# Designing a minibinder for a PadR family transcriptional regulator

The target, a PadR family transcriptional regulator from Coprobacillaceae, presents a chemically mixed site. Tyrosine rings, a proline and glycines lie among acidic and basic side chains, spread over helices and strands. Covering such a surface means displacing water from nonpolar groups without stranding the polar and charged groups beside them.

Target sequence, possibly a single domain of the protein: MANKNNLFKLEMLLLGVLRKQDCYGYEITKLIKKYSNNLIIIKDGTMYPILYKLLDDGFISSYDKVVSRKVRVYYHIESSGIEKFNSMVNDYENMVKGINNIIR

Starting binder, 70 residues long: GPLSSDELEAVFRPLFRARKAVLRELAARGASPRRIEEARERAFEIMAEFGSKEIPDPDEAIRRIRRLLQ

Co-folded model of the target and the binder:
């Protein structure tokens, strides 16, 4: 199952990576692990259903690209995806502020 | 052995197409917005269950997605 009661949704992380650069699927999970200092590890089996949901909703698109003599599927964030990402970041930041009011 | 990232992506594509086909057909039949939303979410759950290997066979995942028309 995807994130149910967490501080953030995995969609925010996927869109966050794609907002910086177009990527193929394996790159996305690698960058999330790298940027989070190994704290966030997303399995490909978890990631792909979420990517296809983002595709279906029109938040991202895909295209074929030849890299090192292989055809890879790259993902690209669309303007609606950027708007969704910004909304998710705002929700996350508000939750963090609320939590901090309790624990600090 | 376990599927590579490229192989996994290729296997998810038919699941994605089946989901789109089901949602399109429900809309064509005049299904309520609630019925369509429930199917949308349940199809995503089936895809996630395939991705977590709770459903190990992609053809079974497709069959379950198509049963959402019923």

Every structure and outcome here comes from computation, and none has been measured in an assay. Each variant is made from the best design so far, called the working design, and is compared with it. The starting binder has no reliable predicted placement on the target, so its contacts are unknown.

## The middle of helix 1

The first variant carries F12L, which trades an aromatic ring in the binder's helix 1 for a smaller, branched side chain. Phe12 has no assignable partner in the starting model. The likely effect of F12L is that binding gets weaker, and the edit is dropped. The binder's position remains uncertain, so contacts cannot explain the result, though the loss of a broad, flat surface may matter.

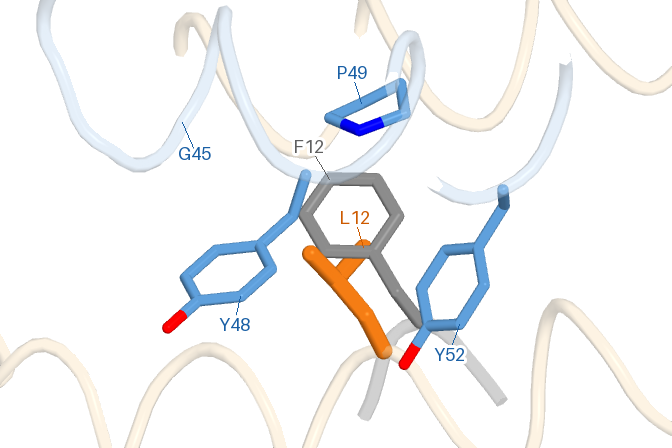
Close-up of F12L with target Gly45, Tyr48, Pro49 and Tyr52, showing the old side chain in gray, the new one in orange and target residues in blue. Each close-up shows one of several predicted models, with close polar atoms joined by dashes; a bond that most other predictions lack is treated as absent in the text.

F12E puts a negative charge in place of the same ring. Introducing it decreases the binder's predicted affinity, so Phe12 stays. Again no trustworthy placement emerges. Since a greasy and a charged replacement both fall short, a reasonable inference is that this position prefers a large aromatic group.

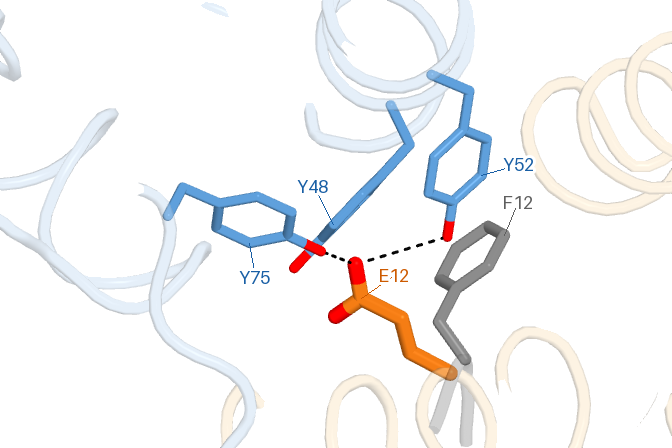
F12E with target Tyr48, Tyr52 and Tyr75, with the old binder laid onto the new pose.

Next door, R13I replaces the binder's long, positive Arg13, whose contacts are unknown, with a compact hydrophobic residue. The binder with R13I is predicted to match the working design, and the edit is not kept. With neither version seated reliably, the tie says little about what this position could contribute.

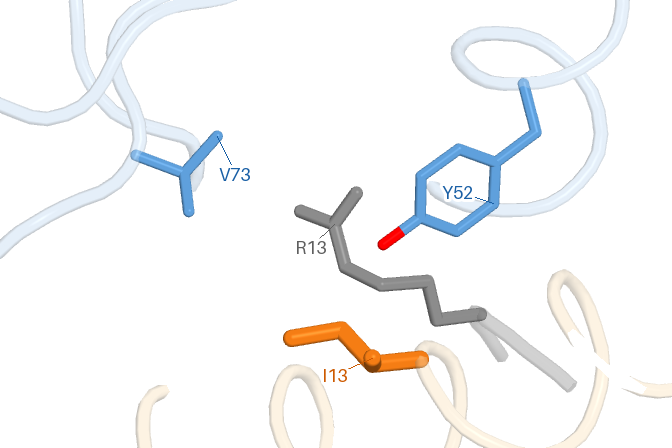
R13I with target Tyr52 and Val73.

F16Y adds a hydroxyl to the binder's Phe16, a turn further along and also without a known partner. With F16Y in place, modelled binding is about the same, and the working design is unchanged. The new ring does rest against the target's Tyr52, but that contact brings no evident advantage.

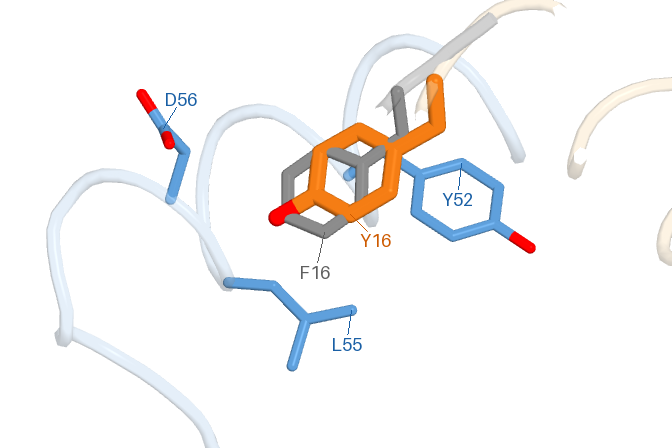
F16Y with target Tyr52, Leu55 and Asp56.

## Helix 2 and its neighbours on helix 1

One variant combines E9Y in helix 1 with F44L, M47W and A48I in helix 2. None of the original residues has an established contact. If this set is tested, it should come out behind the working design, and it is discarded. The complex stays poorly defined, and the loss cannot be assigned to any one edit. Adding hydrophobic bulk is evidently not enough in itself.

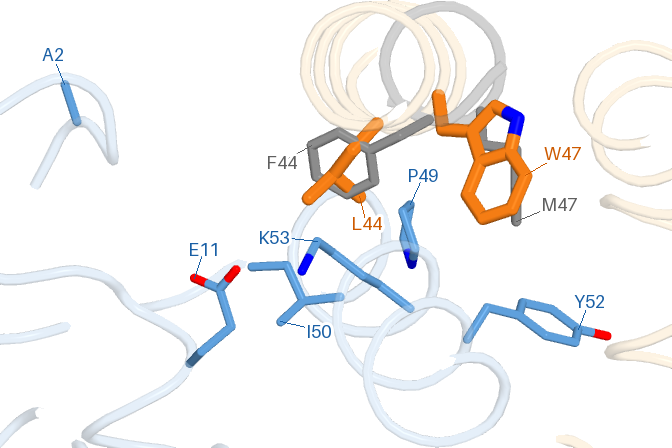
F44L and M47W with target residues including Pro49, Ile50, Tyr52 and Lys53.

M47F alone turns the binder's flexible Met47, still without a defined partner, into a rigid aromatic residue. The likely effect is that binding gets neither stronger nor weaker, so methionine remains. Phe47 lies against the target's Pro49 and Tyr52. Both are chemically suitable neighbours for a ring, yet the model shows no net gain.

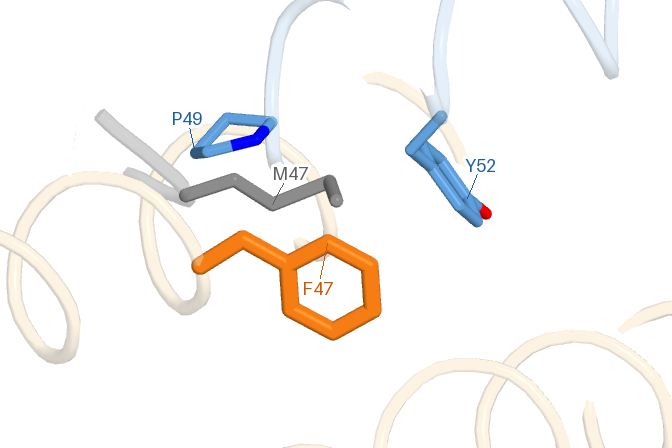
M47F with target Pro49 and Tyr52.

E41D shortens the binder's Glu41, whose contacts are likewise unresolved, while keeping its charge. Introducing it leaves predicted affinity essentially unchanged, and it is set aside. The binder still lacks a dependable position, so the best reach for this acid remains an open question.

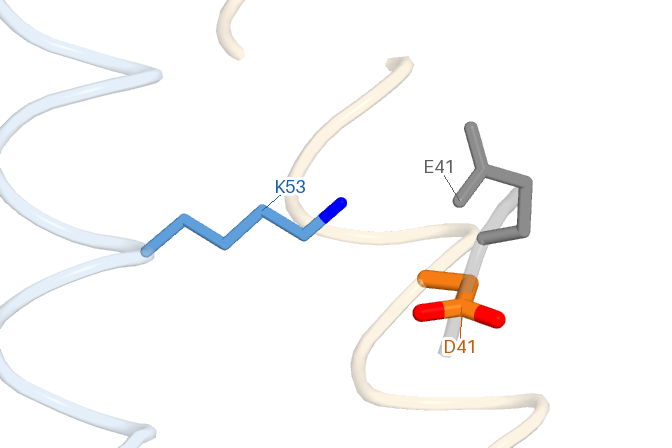
E41D with target Lys53.

A18L enlarges a small side chain in helix 1, where Ala18 has no known contact. The binder with A18L is predicted to outbind the working design and takes its place. The complex is now defined well enough to read contacts, although Leu18 itself makes no consistent one with the target. The benefit is presumably indirect, perhaps through packing within the binder that steadies its helices.

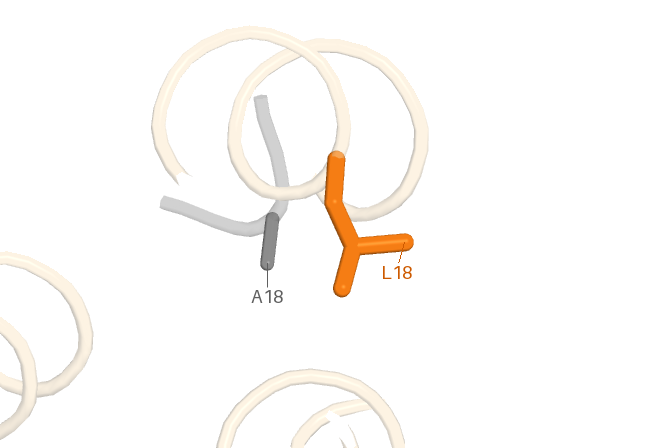
A18L, with no target residue close enough to be drawn.

In this working design, the binder's Met47 leans on the target's Tyr52, and M47L makes it shorter and branched. With M47L in place, computed binding is about the same, and the edit is not adopted. Leu47 only grazes the target's Pro49. The binder's Phe44 shifts from target Tyr52 and Asp56 onto Pro49, while binder Phe16 loses target Leu55. The rearranged packing appears roughly as good as the original.

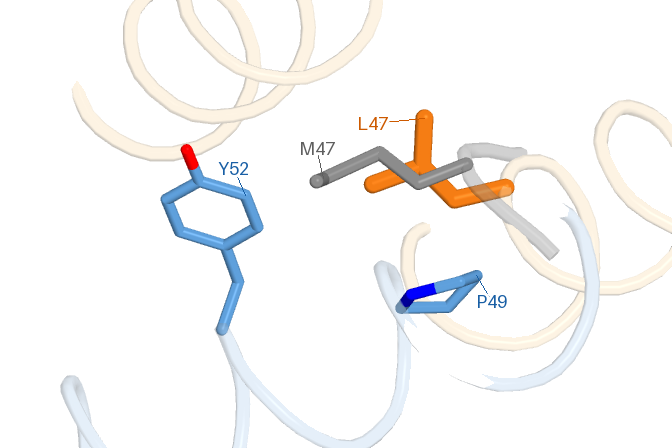
M47L with target Pro49 and Tyr52.

The next variant combines D6K, L8H, F44L and G51N. Beforehand, the binder's Asp6 forms salt bridges with target Lys70 and Arg72, and its Leu8 sits against target Asp44 and Tyr48. Binder Phe44 covers target Tyr52, Lys53 and Asp56, while binder Gly51 just brushes target Gly45 and Thr46.

If tested, this variant should come out far behind the working design, and it is rejected. The binder no longer has a reliable placement. Putting a lysine opposite positive charges is a plausible cause, but so are altered packing at positions 8 and 44 and crowding at 51, and the variant cannot separate them.

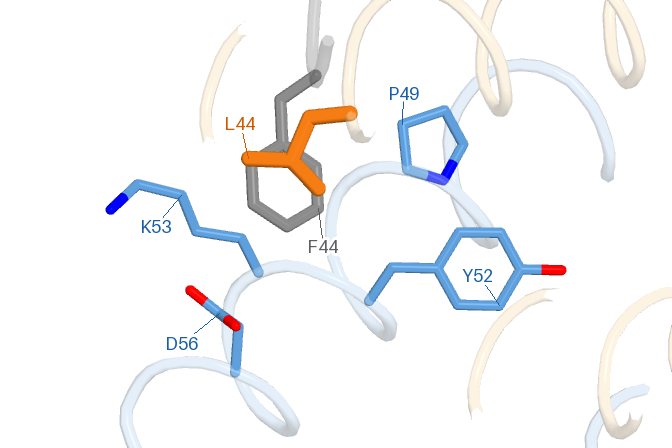
F44L with target Pro49, Tyr52, Lys53 and Asp56.

## Along both helices and into the loops

F16A cuts back the binder's Phe16, which touches target Tyr52, Leu55 and Asp56, to a methyl group. The likely effect is that binding gets stronger, and this variant becomes the working design. Ala16 still meets Tyr52. Elsewhere, the binder's Ser5 gains a backbone hydrogen bond to target Tyr48, while binder Arg13 loses its packing on target Val73. Removing the ring may let helix 1 settle more favorably, which would fit the earlier lack of gain from an equally bulky tyrosine.

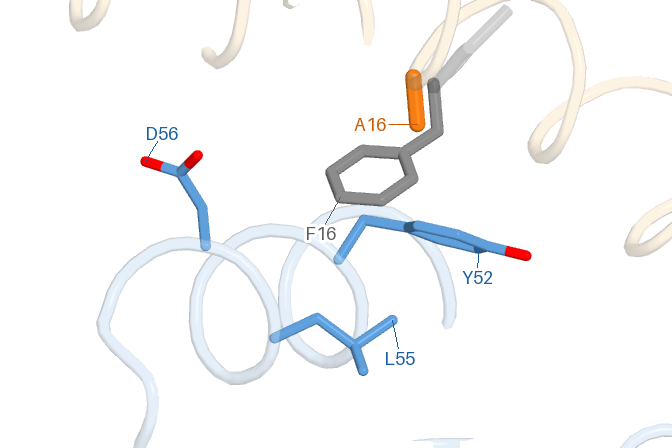
F16A with target Tyr52, Leu55 and Asp56.

E49Q neutralizes the binder's Glu49, a helix 2 residue with no persistent target contact. Introducing it leaves predicted affinity about where it was, so Glu49 stays. The glutamine finds no partner either, suggesting that this charge matters little to the interface.

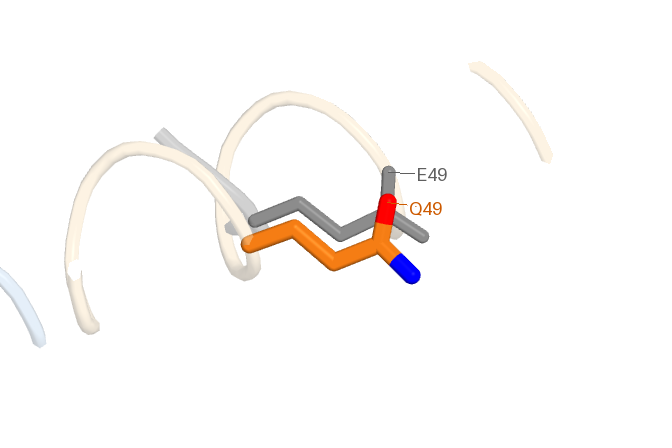
E49Q, with no target residue near enough to be drawn.

S4T, R19K, K53G and Q70N arrive together. The binder's Ser4, Lys53 and Gln70 lie in loops without lasting target contacts, whereas its Arg19 both packs against target Asp56 and forms a salt bridge with it. The binder with these edits is predicted to outbind the working design, and all are carried forward.

Lys19 keeps the salt bridge, and the new loop residues stay clear of the target. Binder Phe44 moves from target Tyr52 onto Pro49 and Ile50, and binder Arg40 loses its bridges to target Asp56 and Asp57. These changes offer no clear explanation, and no single edit can take the credit.

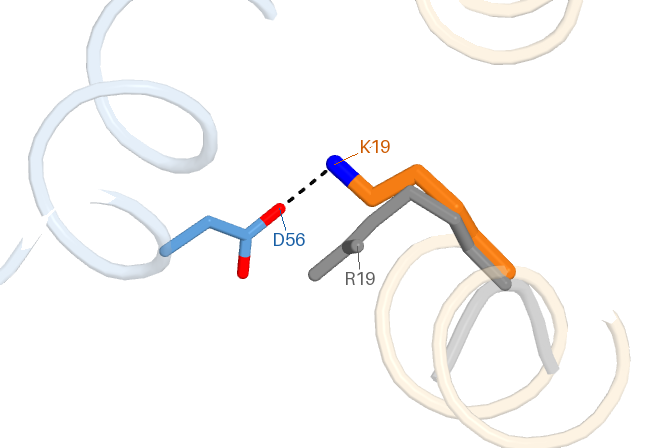
R19K with target Asp56.

The binder's Met47 now rests on target Pro49, and M47I gives it a side chain that branches next to the backbone. With M47I in place, modelled binding is weaker, so the edit is dropped. Ile47 still touches Pro49. Binder Phe12 gains target Gly45 and binder Arg40 regains its salt bridges, but binder Phe44 leaves target Pro49 and Ile50, and binder Ser5 stops packing on target Asp44. Leucine and phenylalanine are tolerated here in earlier designs, so isoleucine's early branch may be awkward in this helix.

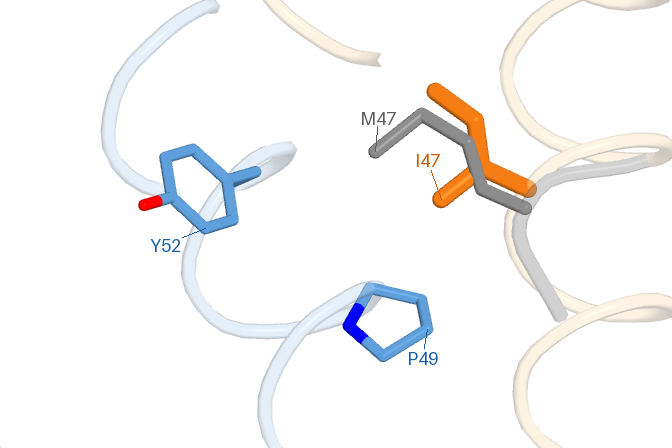
M47I with target Pro49 and Tyr52.

Another variant changes helix 1 through S5R, E9Q, R13A and K19N. The binder's Ser5 packs on target Tyr26 and Asp44 and hydrogen bonds to Asp44 and Tyr48. Binder Glu9 lies against target Tyr48 and Val73 and hydrogen bonds to Tyr75. Binder Arg13 touches target Tyr52 and Val73 and pairs with Asp64, while binder Lys19 pairs with target Asp56.

If tested, the combination should come out behind the working design, and it is not kept. Arg5 makes a salt bridge with Asp44, but Gln9 retains only Tyr48, Ala13 hardly reaches Tyr52, and Asn19 loses its partner. Binder Asp6 also lets go of target Arg72, and binder Arg40, though bridged to target Asp56 and Asp57 again, comes near the like charge of target Lys53. The combined losses probably outweigh the new ion pairs.

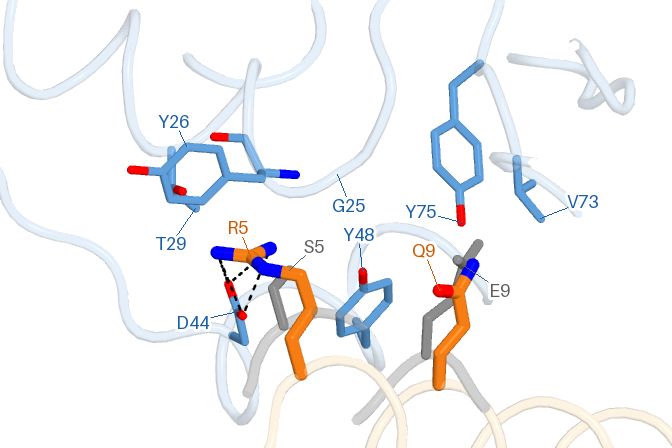
S5R and E9Q with target residues including Tyr26, Asp44, Tyr48, Val73 and Tyr75.

P14A replaces the binder's Pro14, which sits within helix 1 and has no regular contact with the target. The likely effect is that binding gets stronger, and the edit joins the working design. Ala14 makes no steady contact either, but it can donate the backbone hydrogen bond that proline cannot, so a more regular helix is a plausible reason.

Binder Phe44 moves from target Pro49 and Ile50 to Asp56, binder Ser5 loses its packing on target Asp44, and binder Arg40 recovers its bridges to target Asp56 and Asp57. Those bridges also return in variants predicted to be weaker, so they alone are unlikely to explain the gain.

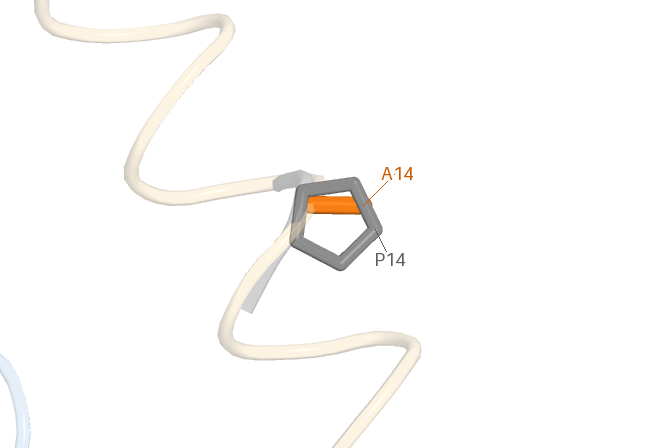
P14A, with no target residue within drawing range.

## Opposite the target's Gly45 to Asp56 stretch

G51A adds a methyl group where the binder's Gly51 skims target Gly45 and Thr46. Introducing it greatly decreases predicted affinity, so glycine stays. Ala51 presses against target Pro49. Helix 2 may approach so closely here that even a methyl disturbs the fit, or it may need a backbone shape that favors glycine. Either reading agrees with the poor showing of the variant containing G51N.

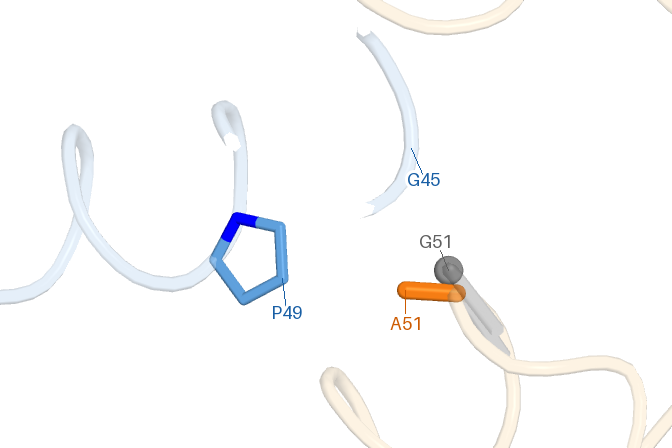
G51A with target Gly45 and Pro49.

D6N, R13I, M47Q and A48K form the next variant. The binder's Asp6 pairs with target Lys70 and Arg72, and its Arg13 lies on target Tyr52 and Val73. Binder Met47 lightly touches target Pro49 and Tyr52, and binder Ala48 grazes Pro49. The binder with this set is predicted to underperform the working design by a wide margin, and it is discarded.

Asn6 only brushes Arg72, and Ile13 keeps just Tyr52. Gln47, Lys48 and binder Phe44 all meet Pro49. The binder also loses the contacts of its Glu9 with Val73, its Phe12 with Tyr52 and its Arg40 with Asp57. Lost charge pairing and polar groups against a proline ring could both contribute, but neither is isolated.

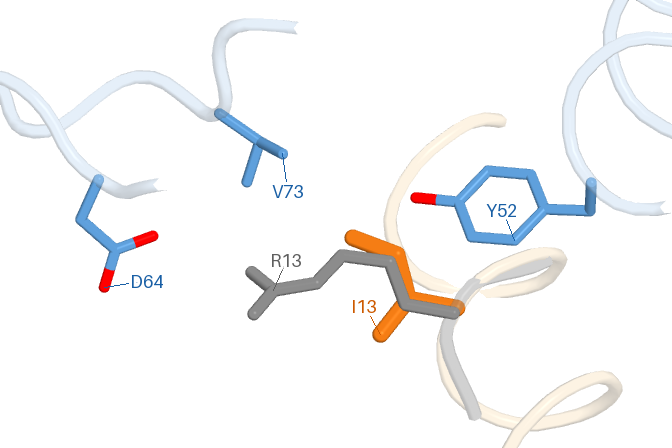
R13I with target Tyr52, Asp64 and Val73.

F44H puts a smaller, polar ring in place of the binder's Phe44, which spans target Tyr52, Lys53 and Asp56. With F44H in place, computed binding is about the same, and phenylalanine is retained. His44 gives up Tyr52, still packs on Lys53 and Asp56, and hydrogen bonds to Asp56. The polar bond may compensate for the lost aromatic contact.

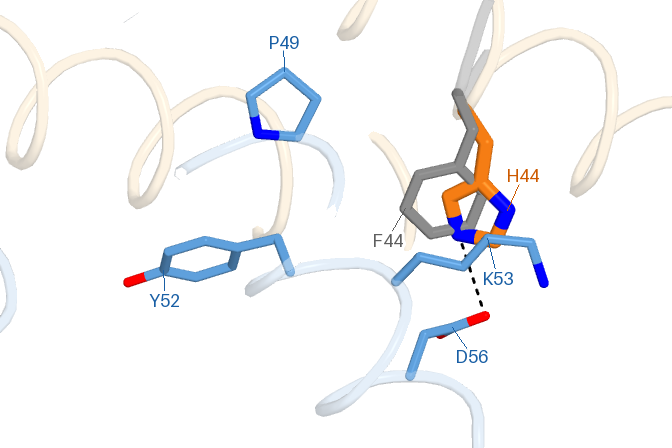
F44H with target Pro49, Tyr52, Lys53 and Asp56.

## What this target wants from a binder

The best design overall carries S4T, P14A, F16A, A18L, R19K, K53G and Q70N. It has a confidently modelled interface and is predicted to bind far better than the starting binder.

Final sequence: GPLTSDELEAVFRALARLKKAVLRELAARGASPRRIEEARERAFEIMAEFGSGEIPDPDEAIRRIRRLLN

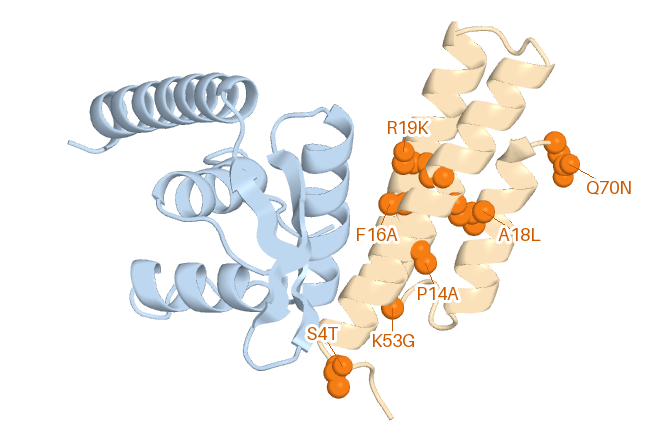
The whole final complex, with the target in pale blue, the binder in pale orange and side chains that differ from the start as orange spheres.

The predictions favor a binder whose helix 1 covers the target's Tyr48, Pro49 and Tyr52. An aromatic Phe12 spans that patch, flanked by Leu8 on target Asp44 and Tyr48, Arg13 on target Tyr52 and Val73, and a small Ala16 on Tyr52. Helix 2 supplies a ring at position 44 against target Tyr52, Lys53 and Asp56, and histidine serves about as well as phenylalanine.

Around this patch, the models favor matched polar groups. The binder's Ser5 hydrogen bonds to target Asp44, and its Glu9 to target Tyr75. Binder acids face target bases, with Asp6 at Lys70 and Arg72, and Glu41 at Lys53. Binder bases face target acids, with Lys19 at Asp56, and Arg40 at Asp56 and Asp57. Most of these pairings are either untested or altered only in groups, so their individual worth is uncertain.

Away from the target, the predictions favor leucine at binder position 18 and alanine over proline at 14, probably because they support the binder's own shape. They argue against leucine or glutamate at 12, a bulky ring at 16, isoleucine at 47 and, more tentatively, loss of the negative charge at 6. The sharpest warning from a single edit is to keep glycine at 51, where even a methyl group is predicted to be costly.